User: The target is the host attachment protein from Dyella japonica: MKKTVWIVVANRGVARLFQASQPTGPLEEMDAFIHPEARLRDQDLVTDRPGRGFERSGPGSHAEEPDSSVAEVEAGHFALELSRFLLKGRQEGRFDALVLIAAPGFLGSLRDRLNGSMKDRILLEVAKNLVHLDAHAVRSYLPERLYSAVEA

The starting design is an 89-residue minibinder: MEKDREEKRKILREEVEKHIEYFEEEINKYGKGSKNKKLIKVINKYYQMLKGIAKFMKENPDSDIEDKVAMRQLERVLEEFKEEIEKVR

Computed backbone of the complex, before any changes:
């Protein structure tokens, strides 16, 4: 039994949507979201990659740090936008199961805005910022088999 | 291959800028005194999203992955705009 799995890869400023139509094999990149009002902190710019230590991947670490309450509000707005997109996709039958890959703080924000039915469809959560990785690298952070093809 | 990537990026940037200019013209046409406030709200929403794409590309000048993100976001923004503008006519 094959399922359509959506894989969300996100941080506070960017989200990428991938699809897996088989339990193994590569991901297809489907869609992307940019939140231009995001207030990114230096820790939000760190990319999780195999074999790399803590490292900044963008500009601005020497600029004025954004107000943490504003950053939290904007992250909430983005998480809400994403949750609405996912709900619409579920209602339209575009996926059966969900994988969430997101920077630790943002993962919680996104999960908290999903209803119980959507949460029941989550196969896996990965608390990592992988938004800058290609599909092959993203796939390596997931189990070789995403779900059983045999009914349980 | 490097030349092809730079050319594709230039085309994408120009496409985004053309849409920004179009939306700027639409906003100026209707102005602050527009009778159809729902129409202006939709136009401004997608104008801001387009400007966000341009900013994202400027901040990520040498990334093939981020160029693909920008392209997909542009496609989604334009499709959603078409759908939403039909609802407020």
């Amino acid at each position: 039994m094959k399922k359509t799995v959506w894989i969300v890869v996100a941080n506070r400023g960017v989200a990428r949507l991938f699809q897996a139509s088989q339990p193994t094999g590569p991901l297809e990149e489907m869609d992307a979201f940019i939140h231009p009002e995001a207030r990114l902190r230096d820790q939000d710019l760190v990319t999780d990659r195999p074999g790399r230590g803590f490292e900044r991947s963008g500009p601005g670490s020497h600029a004025e740090e954004p107000d943490s309450s504003v950053a939290e509000v904007e992250a909430g707005h983005f998480a809400l936008e994403l949750s609405r997109f996912l709900l619409k996709g579920r209602q339209e039958g575009r996926f059966d199961a969900l994988v969430l890959i997101a920077a630790p703080g943002f993962l919680g924000s996104l999960r908290d805005r999903l209803n119980g039915s959507m949460k029941d469809r989550i196969l896996l959560e990965v608390a990592k910022n992988l938004v800058h990785l290609d599909a092959h690298a993203v796939r390596s952070y997931l189990p070789e088999r995403l779900y059983s093809a045999v009914e349980a | 291959m490097e030349k092809d990537r730079e050319e594709k990026r230039k085309i994408l940037r120009e496409e985004v800028e053309k849409h920004i200019e179009y939306f700027e013209e639409e906003i100026n046409k209707y102005g602050k005194g527009s009778k159809n406030k729902k129409l202006i709200k939709v136009i401004n929403k997608y104008y801001q999203m387009l400007k966000g794409i341009a900013k994202f590309m400027k901040e990520n000048p040498d990334s093939d992955i981020e160029d693909k993100v920008a392209m997909r976001q542009l496609e989604r923004v334009l499709e959603e705009f078409k759908e939403e503008i039909e609802k407020v006519r």

How does it sit?

Expert: All structures and binding effects here are computed predictions, not measurements. The binder's third helix lies along a target strand, with V69 against the target's R16, A32 and I34, R72 against E29 and D31, and Q73 against F33 and I34. Binder R76 rests on target F33, hydrogen-bonds to the A32 backbone and forms a salt bridge with E81. Binder I65 meets the target's loop residue L133, while F56, from the second helix, covers target V14 and I34.

User: Each round mutates the working design, the best so far. Is I to V at position 65, with R to L at position 76, likely to strengthen binding?

Expert: No, it probably weakens it, and no reliable pose emerges. Valine offers less reach toward target L133, and leucine cannot make arginine's polar bonds. Either mutation could be responsible.

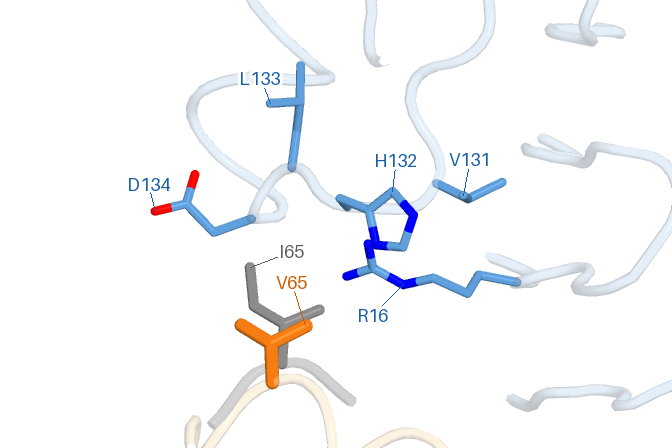
I to V at position 65 near target L133, with the old side chain gray, the new one orange and target residues blue. Here and below, any dashes link polar atoms that lie close in one sampled model; the text counts only contacts that most of the models share.

User: Should R to H at position 72, with Q to V at position 73, bind worse than the working design?

Expert: Yes, it is predicted to be worse, and its placement is uncertain. The original pair lies along the target from E29 to I34. Both replacements are shorter, but their effects cannot be separated.

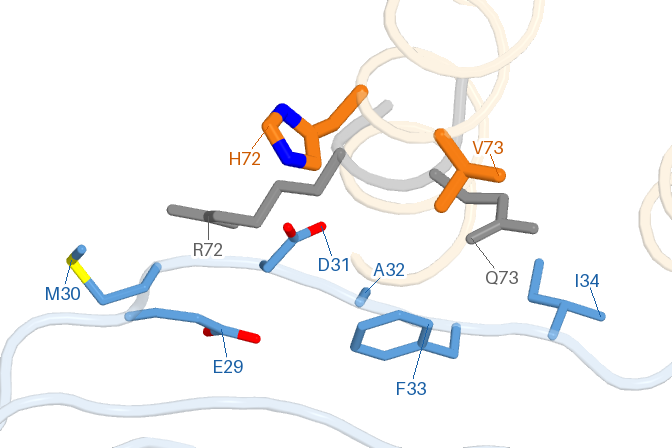
R to H at position 72 and Q to V at position 73, beside target E29 through I34.

User: I'm tempted to drop A to S at position 70. Would I miss a better binder?

Expert: No, drop it; predicted binding declines, with no dependable pose. Binder A70 only grazes target I34, so the contacts don't explain this.

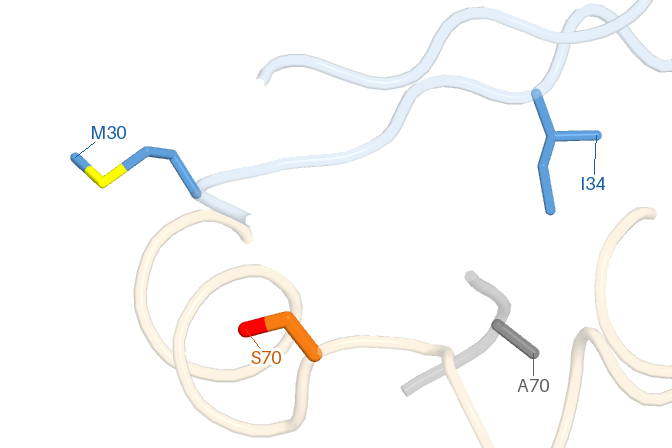
A to S at position 70, with target M30 and I34.

User: Does R to P at position 76 outperform the working design?

Expert: No, it is expected to underperform, and its docking is unresolved. Proline cannot replace arginine's bonds to target A32 and E81, and it may also distort the helix.

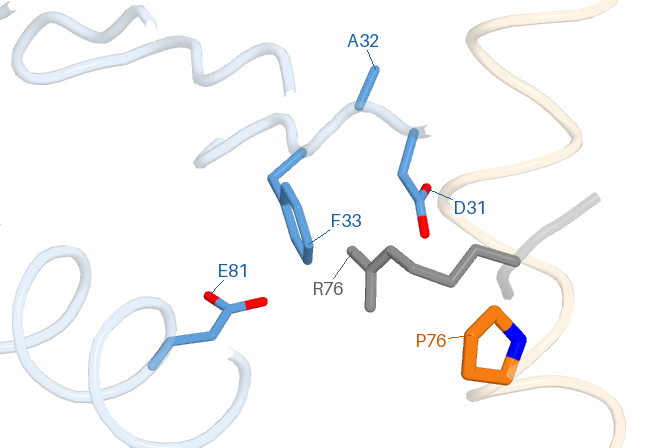
R to P at position 76, with target A32, F33 and E81.

User: Is F to I at position 56 worth pursuing?

Expert: No, it should bind worse, and it finds no clear position. Isoleucine stays hydrophobic, but its short, branched shape may cover target V14 and I34 less well than a flat ring.

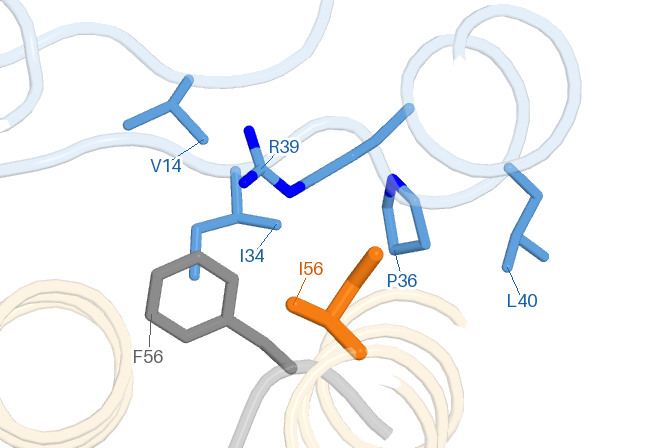
F to I at position 56, with target V14 and I34.

User: Is I to S at position 65, with E to N at position 66, likely to strengthen binding?

Expert: No, it probably weakens it, leaving the pose in doubt. Small, polar serine seems a poor partner for target L133, whereas binder E66 merely brushes target V131. Neither mutation is tested alone, though.

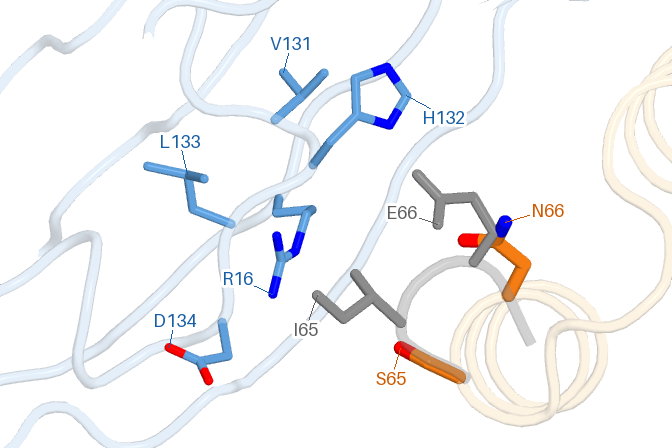
I to S at position 65 and E to N at position 66, near target V131 through D134.

User: Should F to M at position 56, with E to G at position 66, bind worse?

Expert: Yes, the prediction is worse, without a trustworthy pose. Methionine removes the ring over target V14 and I34, and glycine may loosen the third helix. This round cannot tell those apart.

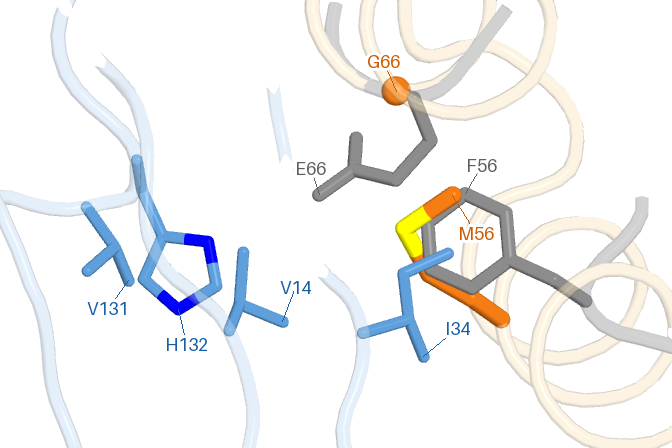
F to M at position 56 and E to G at position 66, with target V14, I34 and V131.

User: Would dropping I to Y at position 53 mean missing a better binder?

Expert: No, computed binding declines and the docking is unclear. Binder I53 has only marginal contact with target I34. Tyrosine might crowd the binder's own helices, but the contacts don't settle it.

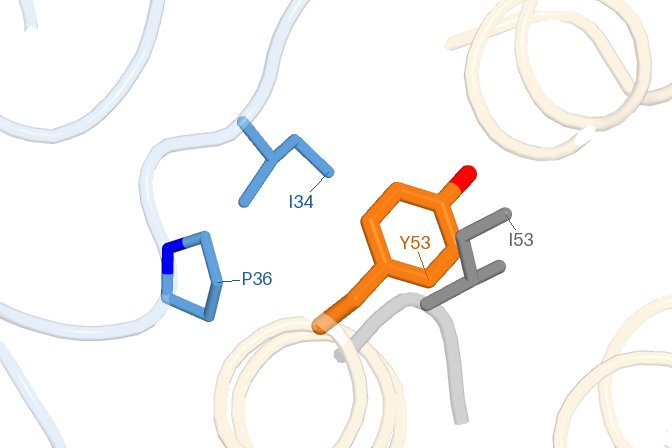
I to Y at position 53, with target I34 and P36.

User: Does G to F at position 52 outperform the working design?

Expert: No, it is predicted to underperform, with no convincing placement. Binder G52 just skims target I34 and P36, and the gap may be too narrow for a ring.

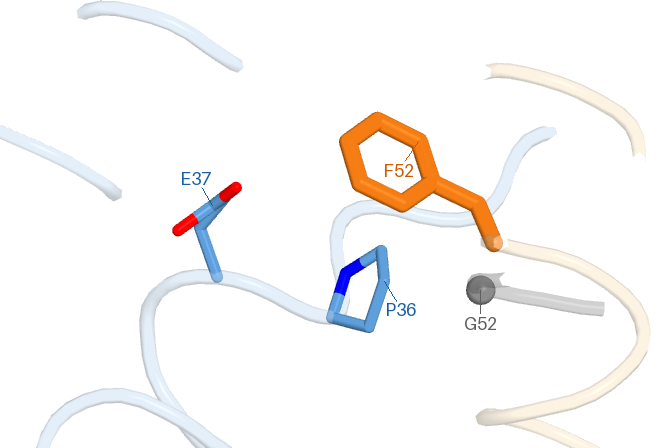
G to F at position 52, with target P36 and E37.

User: Is V to A at position 69, with Q to W at position 73, worth pursuing?

Expert: Not for binding, which is predicted to stay about the same, though the pose differs. Binder A69 keeps target A32, loses R16 and I34, and picks up F33. Binder W73 leaves target F33, keeps I34 and reaches P36 and E37, hydrogen-bonding to E37. Gains and losses may cancel, and the starting design remains the working design.

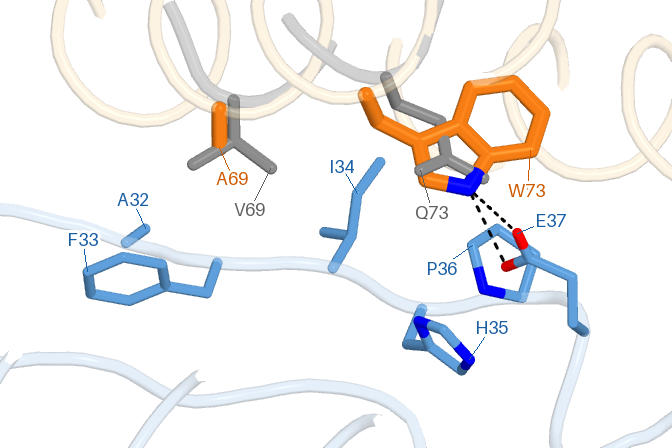
V to A at position 69 and Q to W at position 73, along target A32 through E37.

User: Is F to M at position 56, on its own, likely to strengthen binding?

Expert: No, it probably weakens it, and the pose is unreliable. So methionine is unfavorable even without the glycine at position 66, perhaps because a flexible chain sits less snugly on target V14 and I34.

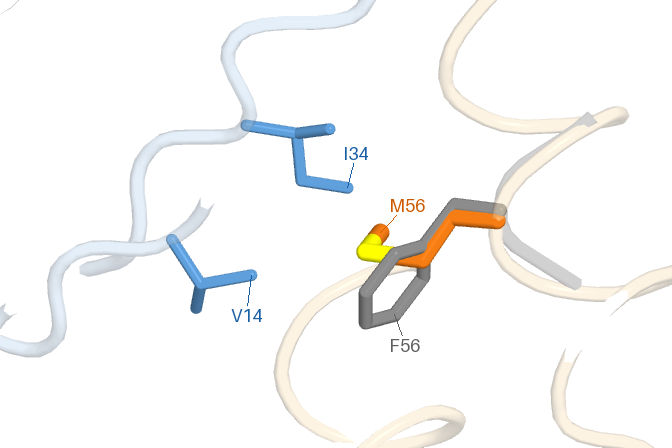
F to M at position 56, with target V14 and I34.

User: Should V to L at position 69, with E to T at position 83, bind worse?

Expert: Yes, it is expected to, and no firm pose results. Leucine may overfill valine's place among target R16, A32 and I34. Binder E83 hardly contacts target K88, but threonine could still cost helix stability.

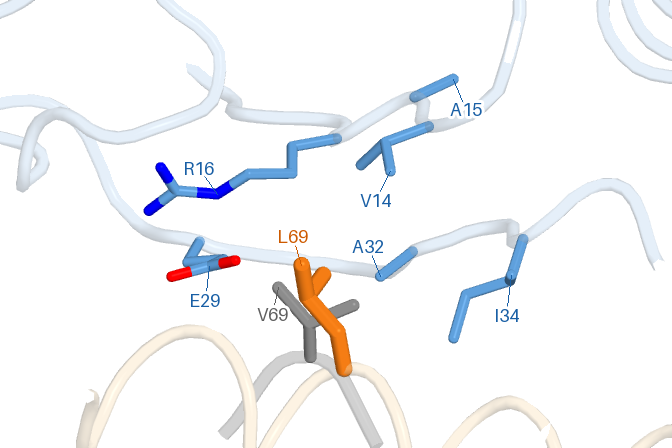
V to L at position 69, with target R16, A32 and I34.

User: I'm tempted to drop R to Y at position 76. Would I miss a better binder?

Expert: No, predicted binding falls, with the placement unsettled. Tyrosine could lie against target F33 but has no charge for E81. Leucine, proline and tyrosine all point to a need for arginine's long, charged side chain.

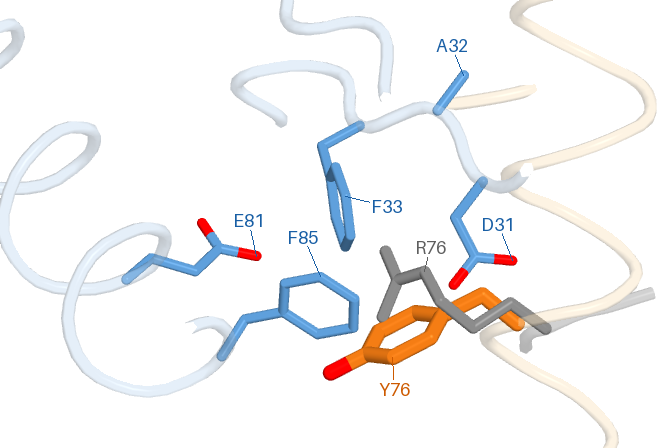
R to Y at position 76, with target F33, E81 and F85.

User: Does F to L at position 56 outperform the working design?

Expert: No, it should underperform, and its pose is doubtful. Like isoleucine and methionine, leucine suggests that hydrophobicity alone is not enough against target V14 and I34.

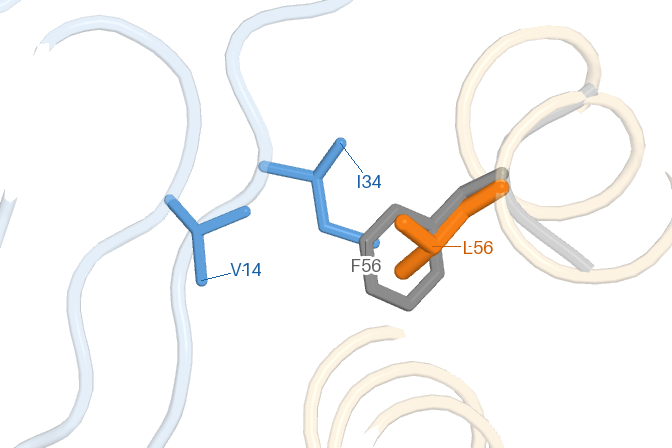
F to L at position 56, with target V14 and I34.

User: Is Q to Y at position 48, with F to Y at position 56, worth pursuing?

Expert: Yes, it is predicted to bind better and becomes the working design. Binder Q48 has no consistent contact, whereas Y48 lies against target E37 and A38, with a hydrogen bond between its backbone and that of E37. Binder Y56 keeps a ring on target V14 and I34. The pose shifts, bringing binder E66 against target H132. The added contact may help, but neither tyrosine can be credited alone.

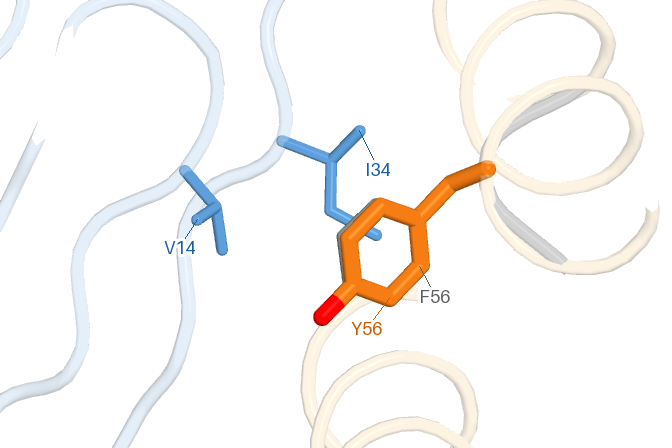
F to Y at position 56, with target V14 and I34.

User: Is Q to T at position 73 likely to strengthen binding?

Expert: Yes, the predicted gain is large, and threonine joins both tyrosines in the working design. Binder Q73 rests on target F33 and I34 and by now hydrogen-bonds to the I34 backbone. Threonine keeps that packing but bonds to the backbone of A32 and F33 instead. The pose shifts again, and binder E66 leaves target H132. A short side chain with a hydroxyl plausibly lets the helix nestle against the strand.

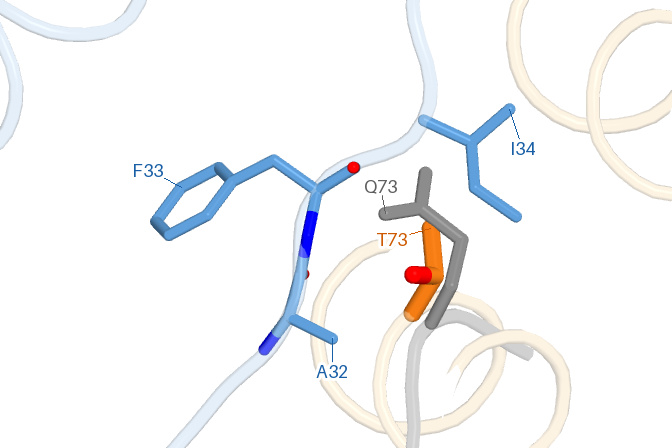
Q to T at position 73, with target A32, F33 and I34.

User: Should G to A at position 52, with R to L at position 72, bind worse?

Expert: No, it should bind better, and both mutations are carried forward. Binder G52 only brushes target I34, H35 and L40, while alanine sits against P36, apparently fitting where phenylalanine may not. Binder L72 keeps arginine's contacts with target E29 and D31 and adds M30 and A32, suggesting that packing matters more than charge here. Binder K68 also gains contact with target E29. The credit cannot be divided between the mutations.

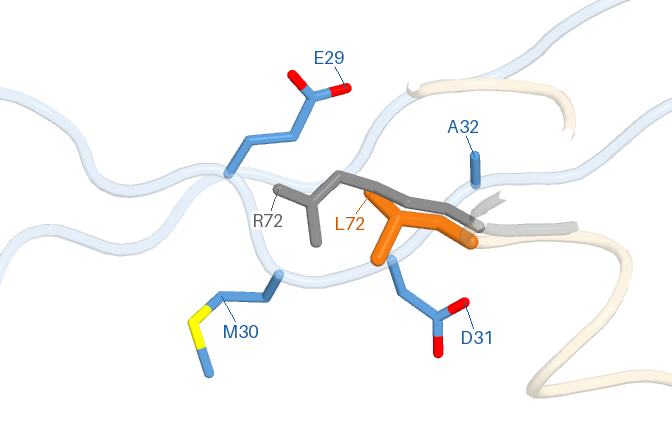
R to L at position 72, along target E29 through A32.

User: Which design is best overall?

Expert: The one with Y48, A52, Y56, L72 and T73, which has a confidently modelled interface and is predicted to bind far better than the start: MEKDREEKRKILREEVEKHIEYFEEEINKYGKGSKNKKLIKVINKYYYMLKAIAKYMKENPDSDIEDKVAMLTLERVLEEFKEEIEKVR

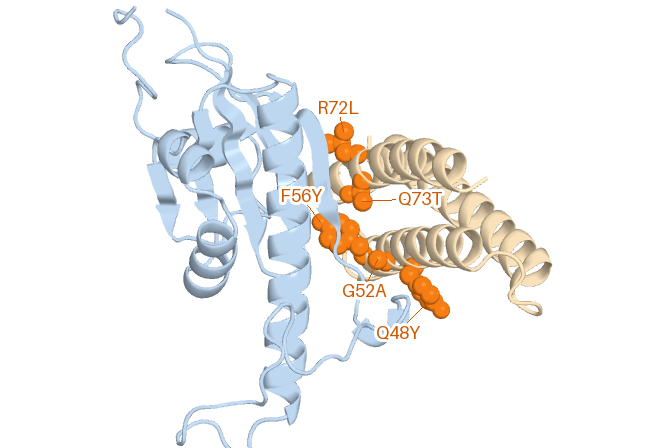
The final complex, with the target pale blue, the binder pale orange and the changed side chains as orange spheres.

User: What does this target want from a binder?

Expert: The predictions favor a helix laid closely along target E29 through I34. Binder position 73 suits a small hydrogen-bonding side chain, with threonine finally bonding to the target's A32 backbone. Position 76 favors arginine, which bonds to that backbone too and now forms its salt bridge with target D31. Leucine at 72, valine at 69 and isoleucine at 65 supply nonpolar packing, though these are only varied in paired mutations.

On the second helix, the predictions favor an aromatic ring at 56 over target V14 and I34, and a small residue at 52 against P36. Binder Y48 ends up on target L40 and R41, and binder K55 forms a salt bridge with target E37.

They argue against non-aromatic replacements at 56, losing arginine at 76, bulky rings at 52 or 53, and serine at 70. Those variants lack reliable poses, so the reasons remain inferences.